# Antibody substitutions against a glyoxalase-family domain

The target was a glyoxalase/fosfomycin resistance/dioxygenase domain-containing protein from Gammaproteobacteria.

Target sequence: MQVEDIKVFIPSQDFALSKAFYLAMGFSIIFETAQVCEFENGDCSFLLQNFYHEGLANNLMVQLVVSSVGDVHKTLQSLTEFGIKFSEPEIVPWGNVLHLWGPAGELWHITQFSESS

Starting antibody Fv, numbered sequentially along each chain: VH: EVQLVESGAEVKKPGASVKVSCKASGYTFTDFFMHWVRQAPGQRLEWMGWINPKYGDTKYSQKFQDRVTITRDTSASTAYMELSSLRSEDTAIYYCARSRPRLEEETSPSYLLVLEYWGQGTLVTVSS VL: QSALTQPASVSGSPGQSITISCTGTSSDVGNLKYVSWFQQHPGKAPKLMLYDVSKRPSGVSSRFSGSKSGNTASLTISGLQAEDEADYYCSSRARGSTLVFGGGTKLTVL

Structure prediction before any mutation:
Amino acid sequence: MQVEDIKVFIPSQDFALSKAFYLAMGFSIIFETAQVCEFENGDCSFLLQNFYHEGLANNLMVQLVVSSVGDVHKTLQSLTEFGIKFSEPEIVPWGNVLHLWGPAGELWHITQFSESS
Amino acid sequence: EVQLVESGAEVKKPGASVKVSCKASGYTFTDFFMHWVRQAPGQRLEWMGWINPKYGDTKYSQKFQDRVTITRDTSASTAYMELSSLRSEDTAIYYCARSRPRLEEETSPSYLLVLEYWGQGTLVTVSS
Amino acid sequence: QSALTQPASVSGSPGQSITISCTGTSSDVGNLKYVSWFQQHPGKAPKLMLYDVSKRPSGVSSRFSGSKSGNTASLTISGLQAEDEADYYCSSRARGSTLVFGGGTKLTVL
């Protein structure tokens, strides 16, 4: 099997609000329709949907691997107007982790892996 | 008719900055990505970056990311490219270029990288 | 090194067909799914001739065609004419929705 990419669909309740949030986090919009918006940062992308189902949204977990959880945490502190929640950074065996609940409750594990592993 | 009209030729000294404008007409400016591409005399085309005029977000070539800034003014339907810390090697023609339209049933973002319309080019000369 | 390699020059006689190659030399350009071709006459801006490997924009002659095999894309010009003498560039999507150009090929019509 030759896989070329894998992309996750991220729910939204307020498509415009969620779109503004992910732009403010530092993603770029490279494709959009009334129903879906593709965000990119570096070589990674995801698809924001103008679609919400509570059961699907509340059981979604996505890992976002970053170079600095501290930098992300600082950015998130300036974005609370978007109806997000996030934890303090926490050291775990594989690195530094921060949990982010996006505007529609979608859960991100913001992860900075340990350099020596 | 789609037209991209760039600002006039510039002569700069090393260490200065230059800002080239690209005024778009004949289409809805915010619906299409704008790119900047340069070509030194007798050399290949070099892609510098793009801007999504609707949101103002950008992506830059690794080569230029520390010195280039692409911006736009949506009320003037104009994109700008500013290159700082100029060197003699930056002497080139600078083009703006617009993406092709998205086809109705198209779901791939490849269209944004297809440069359908080009400005006439702006010669920037860097010399002492 | 360029991520896209083109021959420096090619030549042909009026009425013949010629092919210009464009080969990906780096993983950054993948398998060349999204290749465009540009024609540039001296002192002029480039003109888009083909996109998505083989699609022609409105107003481009059907004498221009494109194909791809593996990591090599090809532009074929049939029924060669004097006005086809120009520089030809391929371009491809690179990592992170960025763009790269080939080094260009000078086409001479003899």
């Amino acid at each position: 099997m030759q896989v070329e990419d894998i992309k996750v669909f991220i729910p939204s309740q307020d498509f415009a609000l969620s779109k503004a949030f992910y732009l403010a986090m530092g993603f770029s919009i490279i494709f959009e329709t009334a129903q879906v918006c593709e965000f990119e940062n570096g070589d990674c992308s995801f698809l924001l949907q103008n679609f919400y189902h509570e059961g699907l949204a509340n059981n979604l977990m996505v890992q976002l691997v970053v170079s600095s959880v501290g930098d992300v945490h600082k950015t998130l502190q300036s974005l609370t107007e978007f109806g997000i929640k996030f934890s303090e950074p926490e050291i775990v065996p594989w690195g530094n982790v921060l949990h982010l609940w996006g505007p529609a409750g979608e859960l991100w594990h913001i992860t900075q892996f340990s350099e020596s592993s | 008719e789609v037209q991209l009209v760039e600002s006039g030729a510039e002569v700069k000294k090393p260490g200065a900055s230059v800002k080239v404008s690209c005024k778009a007409s004949g289409y809805t400016f915010t619906d299409f990505f704008m790119h900047w591409v340069r070509q030194a005399p007798g050399q290949r085309l070099e892609w510098m970056g793009w801007i999504n005029p609707k949101y103002g977000d950008t992506k830059y070539s690794q080569k230029f990311q520390d010195r280039v800034t692409i911006t736009r003014d949506t009320s003037a339907s104009t994109a700008y490219m500013e290159l700082s810390s100029l060197r003699s090697e930056d002497t080139a023609i600078y083009y703006c270029a617009r993406s092709r339209p998205r086809l109705e049933e198209e779901t791939s973002p490849s269209y944004l990288l297809v440069l359908e319309y080009w400005g006439q080019g702006t010669l920037v000369t860097v010399s002492s | 090194q360029s991520a896209l390699t083109q021959p420096a020059s090619v030549s042909g006689s009026p009425g013949q067909s010629i092919t210009i190659s464009c080969t990906g030399t780096s993983s950054d350009v993948g398998n060349l799914k999204y290749v465009s071709w540009f024609q540039q006459h001296p002192g002029k801006a480039p003109k888009l001739m083909l996109y998505d490997v083989s699609k022609r924009p409105s107003g481009v002659s059907s004498r221009f065609s494109g194909s791809k095999s593996g990591n090599t894309a090809s532009l074929t010009i049939s029924g060669l004419q004097a006005e086809d003498e120009a520089d030809y560039y391929c371009s491809s999507r690179a990592r992170g929705s960025t763009l790269v150009f080939g080094g260009g090929t000078k086409l001479t019509v003899l």

All structures and binding effects described here were predicted by computation rather than measured.

## Heavy-chain Arg102 to Pro and Pro109 to Phe

Heavy-chain Arg102 to Pro with Pro109 to Phe appeared highly detrimental to predicted binding. In the starting design, these CDR-H3 residues lay against neighbors on a target strand, Arg102 on Phe31 and Pro109 on Ile30. The variant could not be placed reliably on the target. Removing one proline and introducing another may have reshaped the loop. The starting design remained the running best.

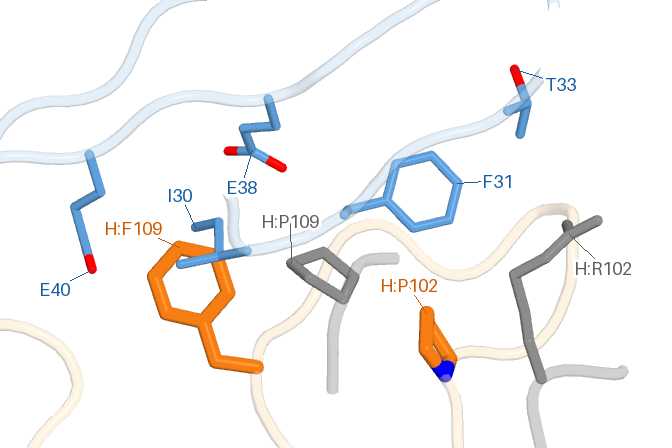
Heavy-chain Arg102 to Pro and Pro109 to Phe near target Ile30, Phe31 and Glu38, with old side chains gray, new ones orange and target residues blue. Throughout, dashed lines are the polar contacts of just the one model drawn; the description keeps to bonds found in a majority of the models.

## Light-chain Lys33 to Tyr and Ser97 to Asn

With light-chain Lys33 to Tyr and Ser97 to Asn, binding was likely to be poorer. Lys33 in CDR-L1 had formed a salt bridge with target Glu4, and Ser97 in CDR-L3 a hydrogen bond with target Glu40. Tyrosine lacks the charge for the former, and asparagine might have altered the geometry of the latter. No dependable complex emerged, and the pair was dropped.

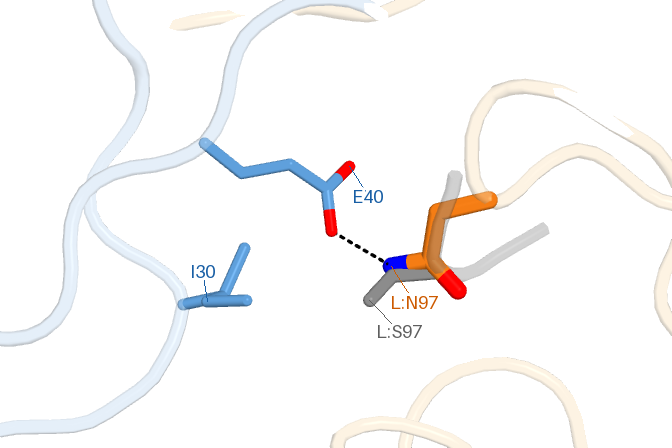
Light-chain Ser97 to Asn near target Ile30 and Glu40.

## Heavy-chain Tyr55 to Phe and Ser108 to Leu

After heavy-chain Tyr55 to Phe and Ser108 to Leu, the predicted affinity was lower. Tyr55 in CDR-H2 had nestled among target Lys19, Leu23, Ile29 and Glu32, hydrogen-bonding to Lys19 and Glu32. Phenylalanine lacks the hydroxyl for such bonds, a plausible cost, although added bulk at Ser108, which had no stable contact, could also have mattered. The binding mode became uncertain, and neither substitution was kept.

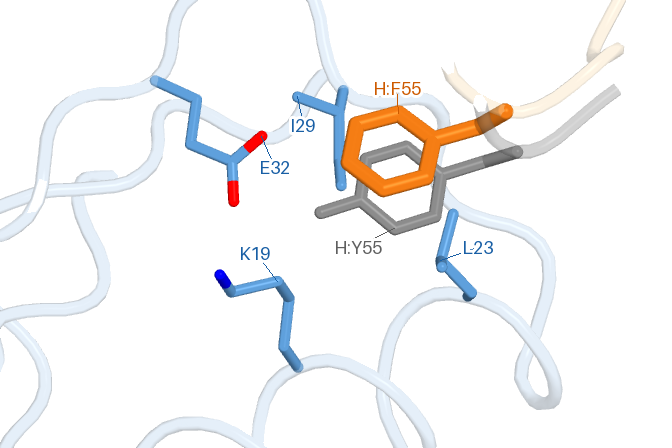
Heavy-chain Tyr55 to Phe among target Lys19, Leu23, Ile29 and Glu32.

## Heavy-chain Lys54 to Arg and Lys59 to Ile

Heavy-chain Lys54 to Arg with Lys59 to Ile appeared detrimental to modelled binding. These CDR-H2 lysines had formed salt bridges with target Glu32 and Glu40, respectively. Arginine preserved the charge whereas isoleucine removed it, making position 59 the likelier culprit, but the variant gave no trustworthy structure in which to check. Both lysines stayed.

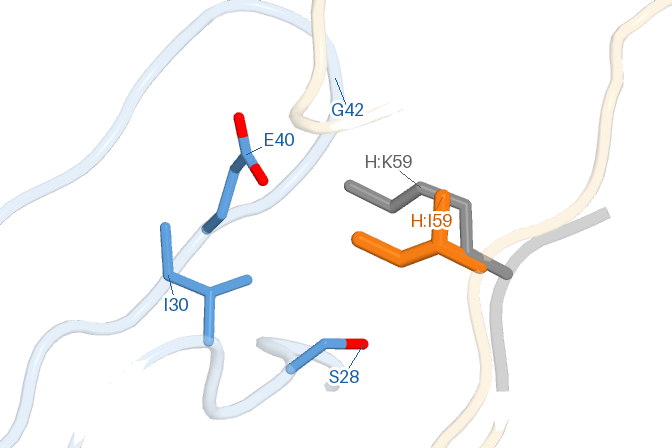
Heavy-chain Lys59 to Ile near target Ile30, Glu40 and Gly42.

## Heavy-chain Arg102 to Ile and Pro109 to Leu

With heavy-chain Arg102 to Ile and Pro109 to Leu, poorer binding was expected. Aliphatic side chains could in principle have covered target Phe31 and Ile30 as the originals had, yet the antibody found no well-defined position. Hydrophobicity alone seemed insufficient here, and the running best was unchanged.

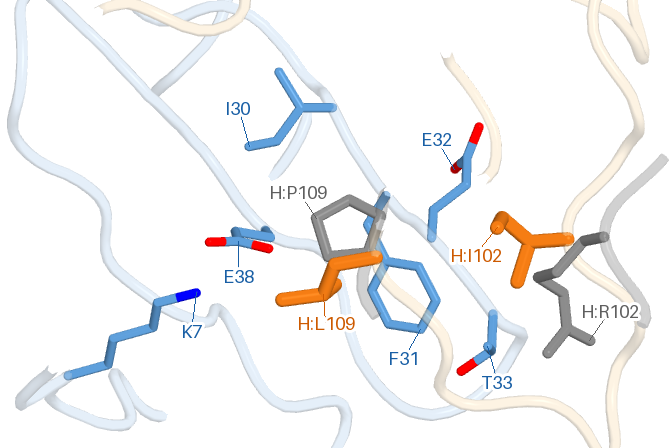
Heavy-chain Arg102 to Ile and Pro109 to Leu near target Ile30, Phe31, Glu32 and Glu38.

## Heavy-chain Glu106 to Ala and light-chain Lys33 to Val

After heavy-chain Glu106 to Ala and light-chain Lys33 to Val, the computed affinity was much lower. Glu106 in CDR-H3 had only grazed target Phe31, whereas Lys33 had paired with target Glu4. Losing that salt bridge was the more obvious explanation, though the complex was too uncertain to confirm it. The pair was discarded.

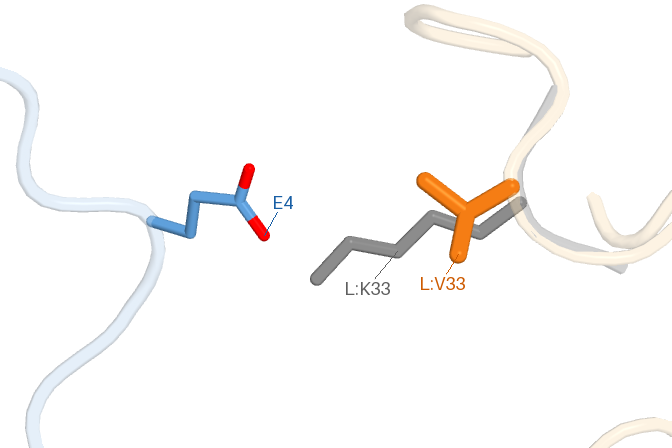
Light-chain Lys33 to Val near target Glu4, with the variant superimposed on the earlier design's pose.

## Heavy-chain Asp57 to Ser and light-chain Arg95 to Ser

Heavy-chain Asp57 to Ser with light-chain Arg95 to Ser appeared beneficial to predicted binding. Asp57 in CDR-H2 had hydrogen-bonded to the backbone of target Ile29. The smaller serine rested against target Ser28, while heavy-chain Asn52 took up a bond to the Ile29 backbone.

In CDR-L3, position 95 gave up its packing and salt bridge with target Asp43, and light-chain Arg93 lost its salt bridge with target Glu40. A closer fit along the target strand, with one less negative charge near an acidic surface, may have outweighed these losses. The variant became the running best.

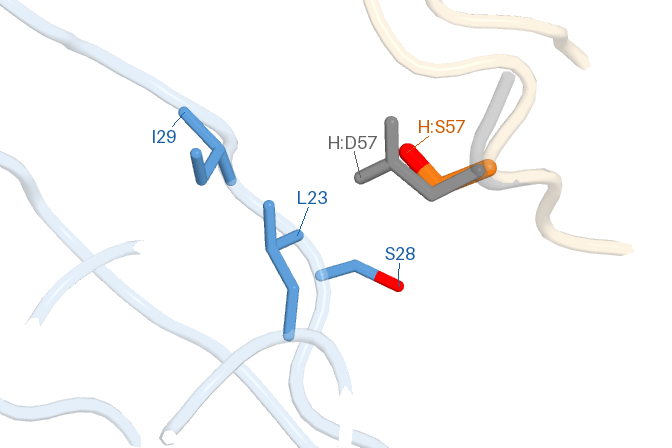
Heavy-chain Asp57 to Ser near target Leu23, Ser28 and Ile29.

## Heavy-chain Ser99 to Pro and light-chain Gly30 to Lys

With heavy-chain Ser99 to Pro and light-chain Gly30 to Lys, binding was likely to be better. Neither position held a steady contact before or after, but light-chain Asn31 gained a hydrogen bond to target Glu4. Proline may have stiffened the base of CDR-H3, or lysine may have drawn CDR-L1 toward the target's acidic N-terminal segment. Both substitutions were carried forward.

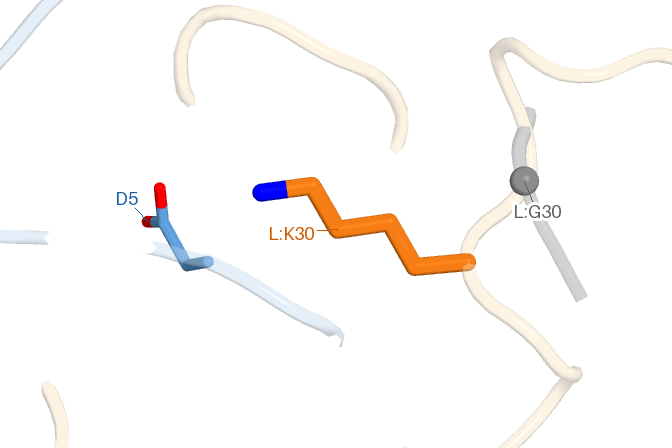
Light-chain Gly30 to Lys near target Asp5.

## Heavy-chain Thr107 to Ser and Leu112 to Tyr

After heavy-chain Thr107 to Ser and Leu112 to Tyr, the modelled affinity was lower. Position 107 lost a glancing contact with target Phe31. Tyr112 kept leucine's packing on target Ile30 and added a hydrogen bond to target Glu40, while heavy-chain Tyr111 reached target Phe31 and the light-chain Gly96 backbone bonded to target Asp43.

However, heavy-chain Ser57 left target Ser28, Pro109 left target Ile30, and Lys59 lost a bond to the target's Gly42 backbone. The larger ring may have displaced its neighbors. The step was not retained.

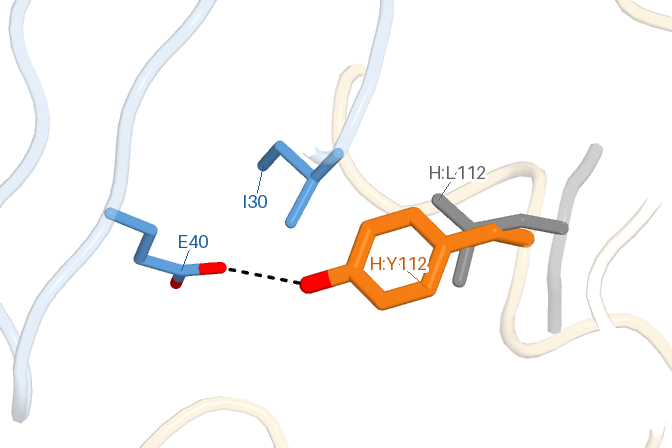
Heavy-chain Leu112 to Tyr near target Ile30 and Glu40.

## Heavy-chain Glu106 to Asp and Ser108 to Gly

Heavy-chain Glu106 to Asp with Ser108 to Gly appeared beneficial to computed binding. Both positions merely brushed target Phe31, before and after. The gains came nearby, where heavy-chain Pro109 extended its packing to target Phe31 and Glu38, and Tyr111 settled on Phe31. A shorter acid and a flexible glycine may have let CDR-H3 lie closer to the strands. This became the running best.

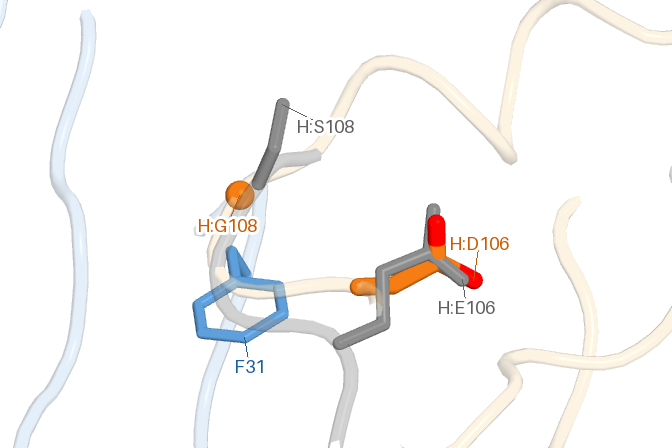
Heavy-chain Glu106 to Asp and Ser108 to Gly beside target Phe31.

## Heavy-chain Phe32 to Tyr and Glu116 to Gln

With heavy-chain Phe32 to Tyr and Glu116 to Gln, better binding was expected. Neither position, in CDR-H1 and CDR-H3 respectively, engaged the target consistently in either design. Heavy-chain Phe33 nevertheless joined the packing on target Ile30, and light-chain Ser95 hydrogen-bonded to target Asp43. The effect was presumably indirect, through loop positioning or reduced negative charge. Both substitutions were adopted.

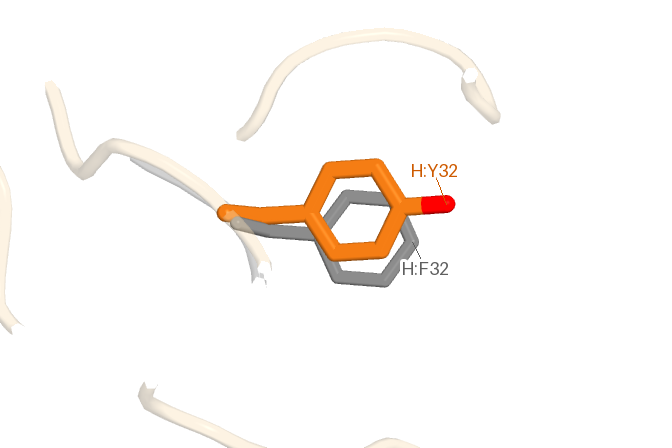
Heavy-chain Phe32 to Tyr, with no target residue close enough to be drawn.

## Heavy-chain Arg102 to Tyr and light-chain Gly96 to Ile

After heavy-chain Arg102 to Tyr and light-chain Gly96 to Ile, the predicted affinity was far lower. Tyr102 still lay against target Phe31 but lacked the hydrogen bond that arginine had by then formed with the target's Glu32 backbone. Ile96 pressed against target Asp43, Cys44 and Ser45, where glycine had only skimmed the surface.

Despite new contacts from heavy-chain Lys59 and Tyr111 and light-chain Ser97, heavy-chain Pro109 lost its packing on target Ile30, Phe31 and Glu38. This suggested that the antibody had shifted, trading central contacts for less useful ones. The running best stood.

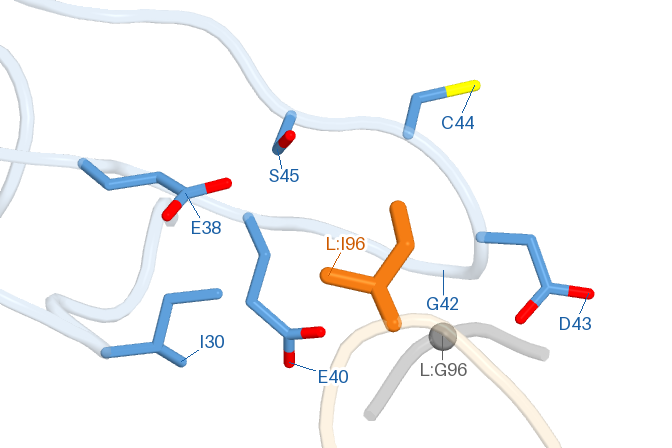
Light-chain Gly96 to Ile near target Asp43, Cys44 and Ser45.

## Heavy-chain Asp106 to Val and light-chain Lys33 to Asn

Heavy-chain Asp106 to Val with light-chain Lys33 to Asn appeared strongly detrimental to predicted binding. Position 106 stayed marginal to target Phe31, and Asn33 replaced the salt bridge to target Glu4 with packing and a neutral hydrogen bond. The light-chain Gly96 backbone gained a bond to target Asp43, but heavy-chain Lys59 and Arg102 lost their bonds to the target backbone, and Pro109 slipped off target Ile30. Either lost charge could have been responsible, and neither substitution was kept.

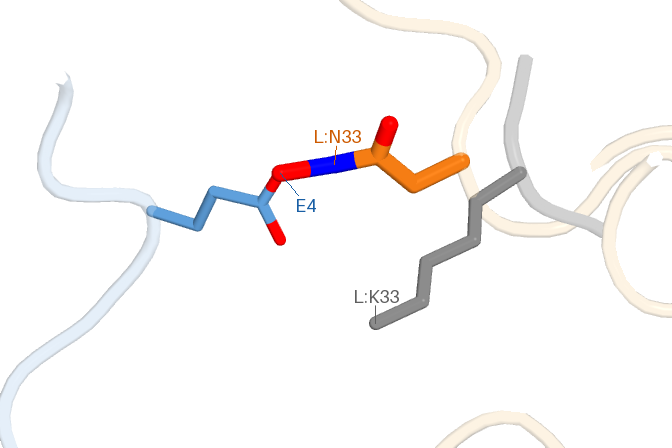
Light-chain Lys33 to Asn beside target Glu4.

## Heavy-chain Pro109 to Asn and light-chain Lys33 to Ile

With heavy-chain Pro109 to Asn and light-chain Lys33 to Ile, binding was likely to be much poorer. Asn109 still touched target Ile30 and hydrogen-bonded to Glu38 but lost proline's packing on Phe31. Ile33 met target Glu4 without a complementary charge. Heavy-chain Arg102 also lost its backbone partner at target Glu32, and Leu112 left target Ile30. Proline's rigid ring and lysine's charge both seemed hard to replace, and the pair was set aside.

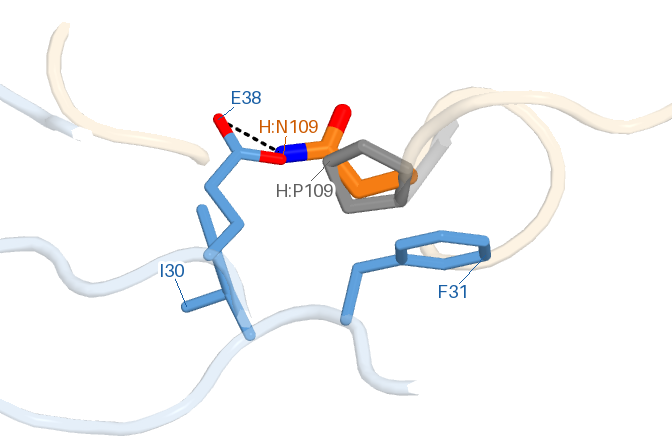
Heavy-chain Pro109 to Asn near target Ile30, Phe31 and Glu38.

## The resulting design and the target's preferences

The best design overall carried heavy-chain Phe32 to Tyr, Asp57 to Ser, Ser99 to Pro, Glu106 to Asp, Ser108 to Gly and Glu116 to Gln, with light-chain Gly30 to Lys and Arg95 to Ser. It was predicted to bind far better than the start, through a confidently modelled interface.

Final sequence: VH: EVQLVESGAEVKKPGASVKVSCKASGYTFTDYFMHWVRQAPGQRLEWMGWINPKYGSTKYSQKFQDRVTITRDTSASTAYMELSSLRSEDTAIYYCARPRPRLEEDTGPSYLLVLQYWGQGTLVTVSS VL: QSALTQPASVSGSPGQSITISCTGTSSDVKNLKYVSWFQQHPGKAPKLMLYDVSKRPSGVSSRFSGSKSGNTASLTISGLQAEDEADYYCSSRASGSTLVFGGGTKLTVL

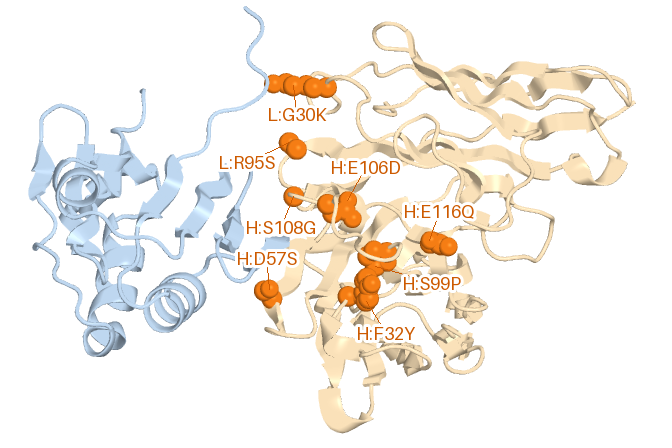
The whole final complex, with the target pale blue, the antibody pale orange and side chains that differ from the start as orange spheres.

Because substitutions came in pairs, individual contributions remained inferences. The predictions favored close nonpolar cover for the target's strand residues Ile30 and Phe31. Heavy-chain Phe33, Trp50, Pro109 and Leu112 surrounded Ile30, while Arg102, Pro109 and Tyr111 covered Phe31. Alongside, heavy-chain Tyr55 supplied a ring for target Leu23 and Ile29 and a hydroxyl for Glu32, and Asn52 and Arg102 bonded to the strand's backbone.

Around this core, the predictions favored positive charges at heavy-chain Lys54 for target Glu32, heavy-chain Lys59 for Glu40 and light-chain Lys33 for Glu4. Small polar residues sufficed at heavy-chain 57 and light-chain 95, and light-chain Asn31 and Ser97 added hydrogen bonds to target Glu4 and Glu40.

The predictions disfavored every pair that replaced light-chain Lys33 or heavy-chain Arg102 or Pro109, removed the acid at heavy-chain 106, or added bulk at heavy-chain 108 or 112 or light-chain 96. They favored leaving the core intact and adjusting the residues around it.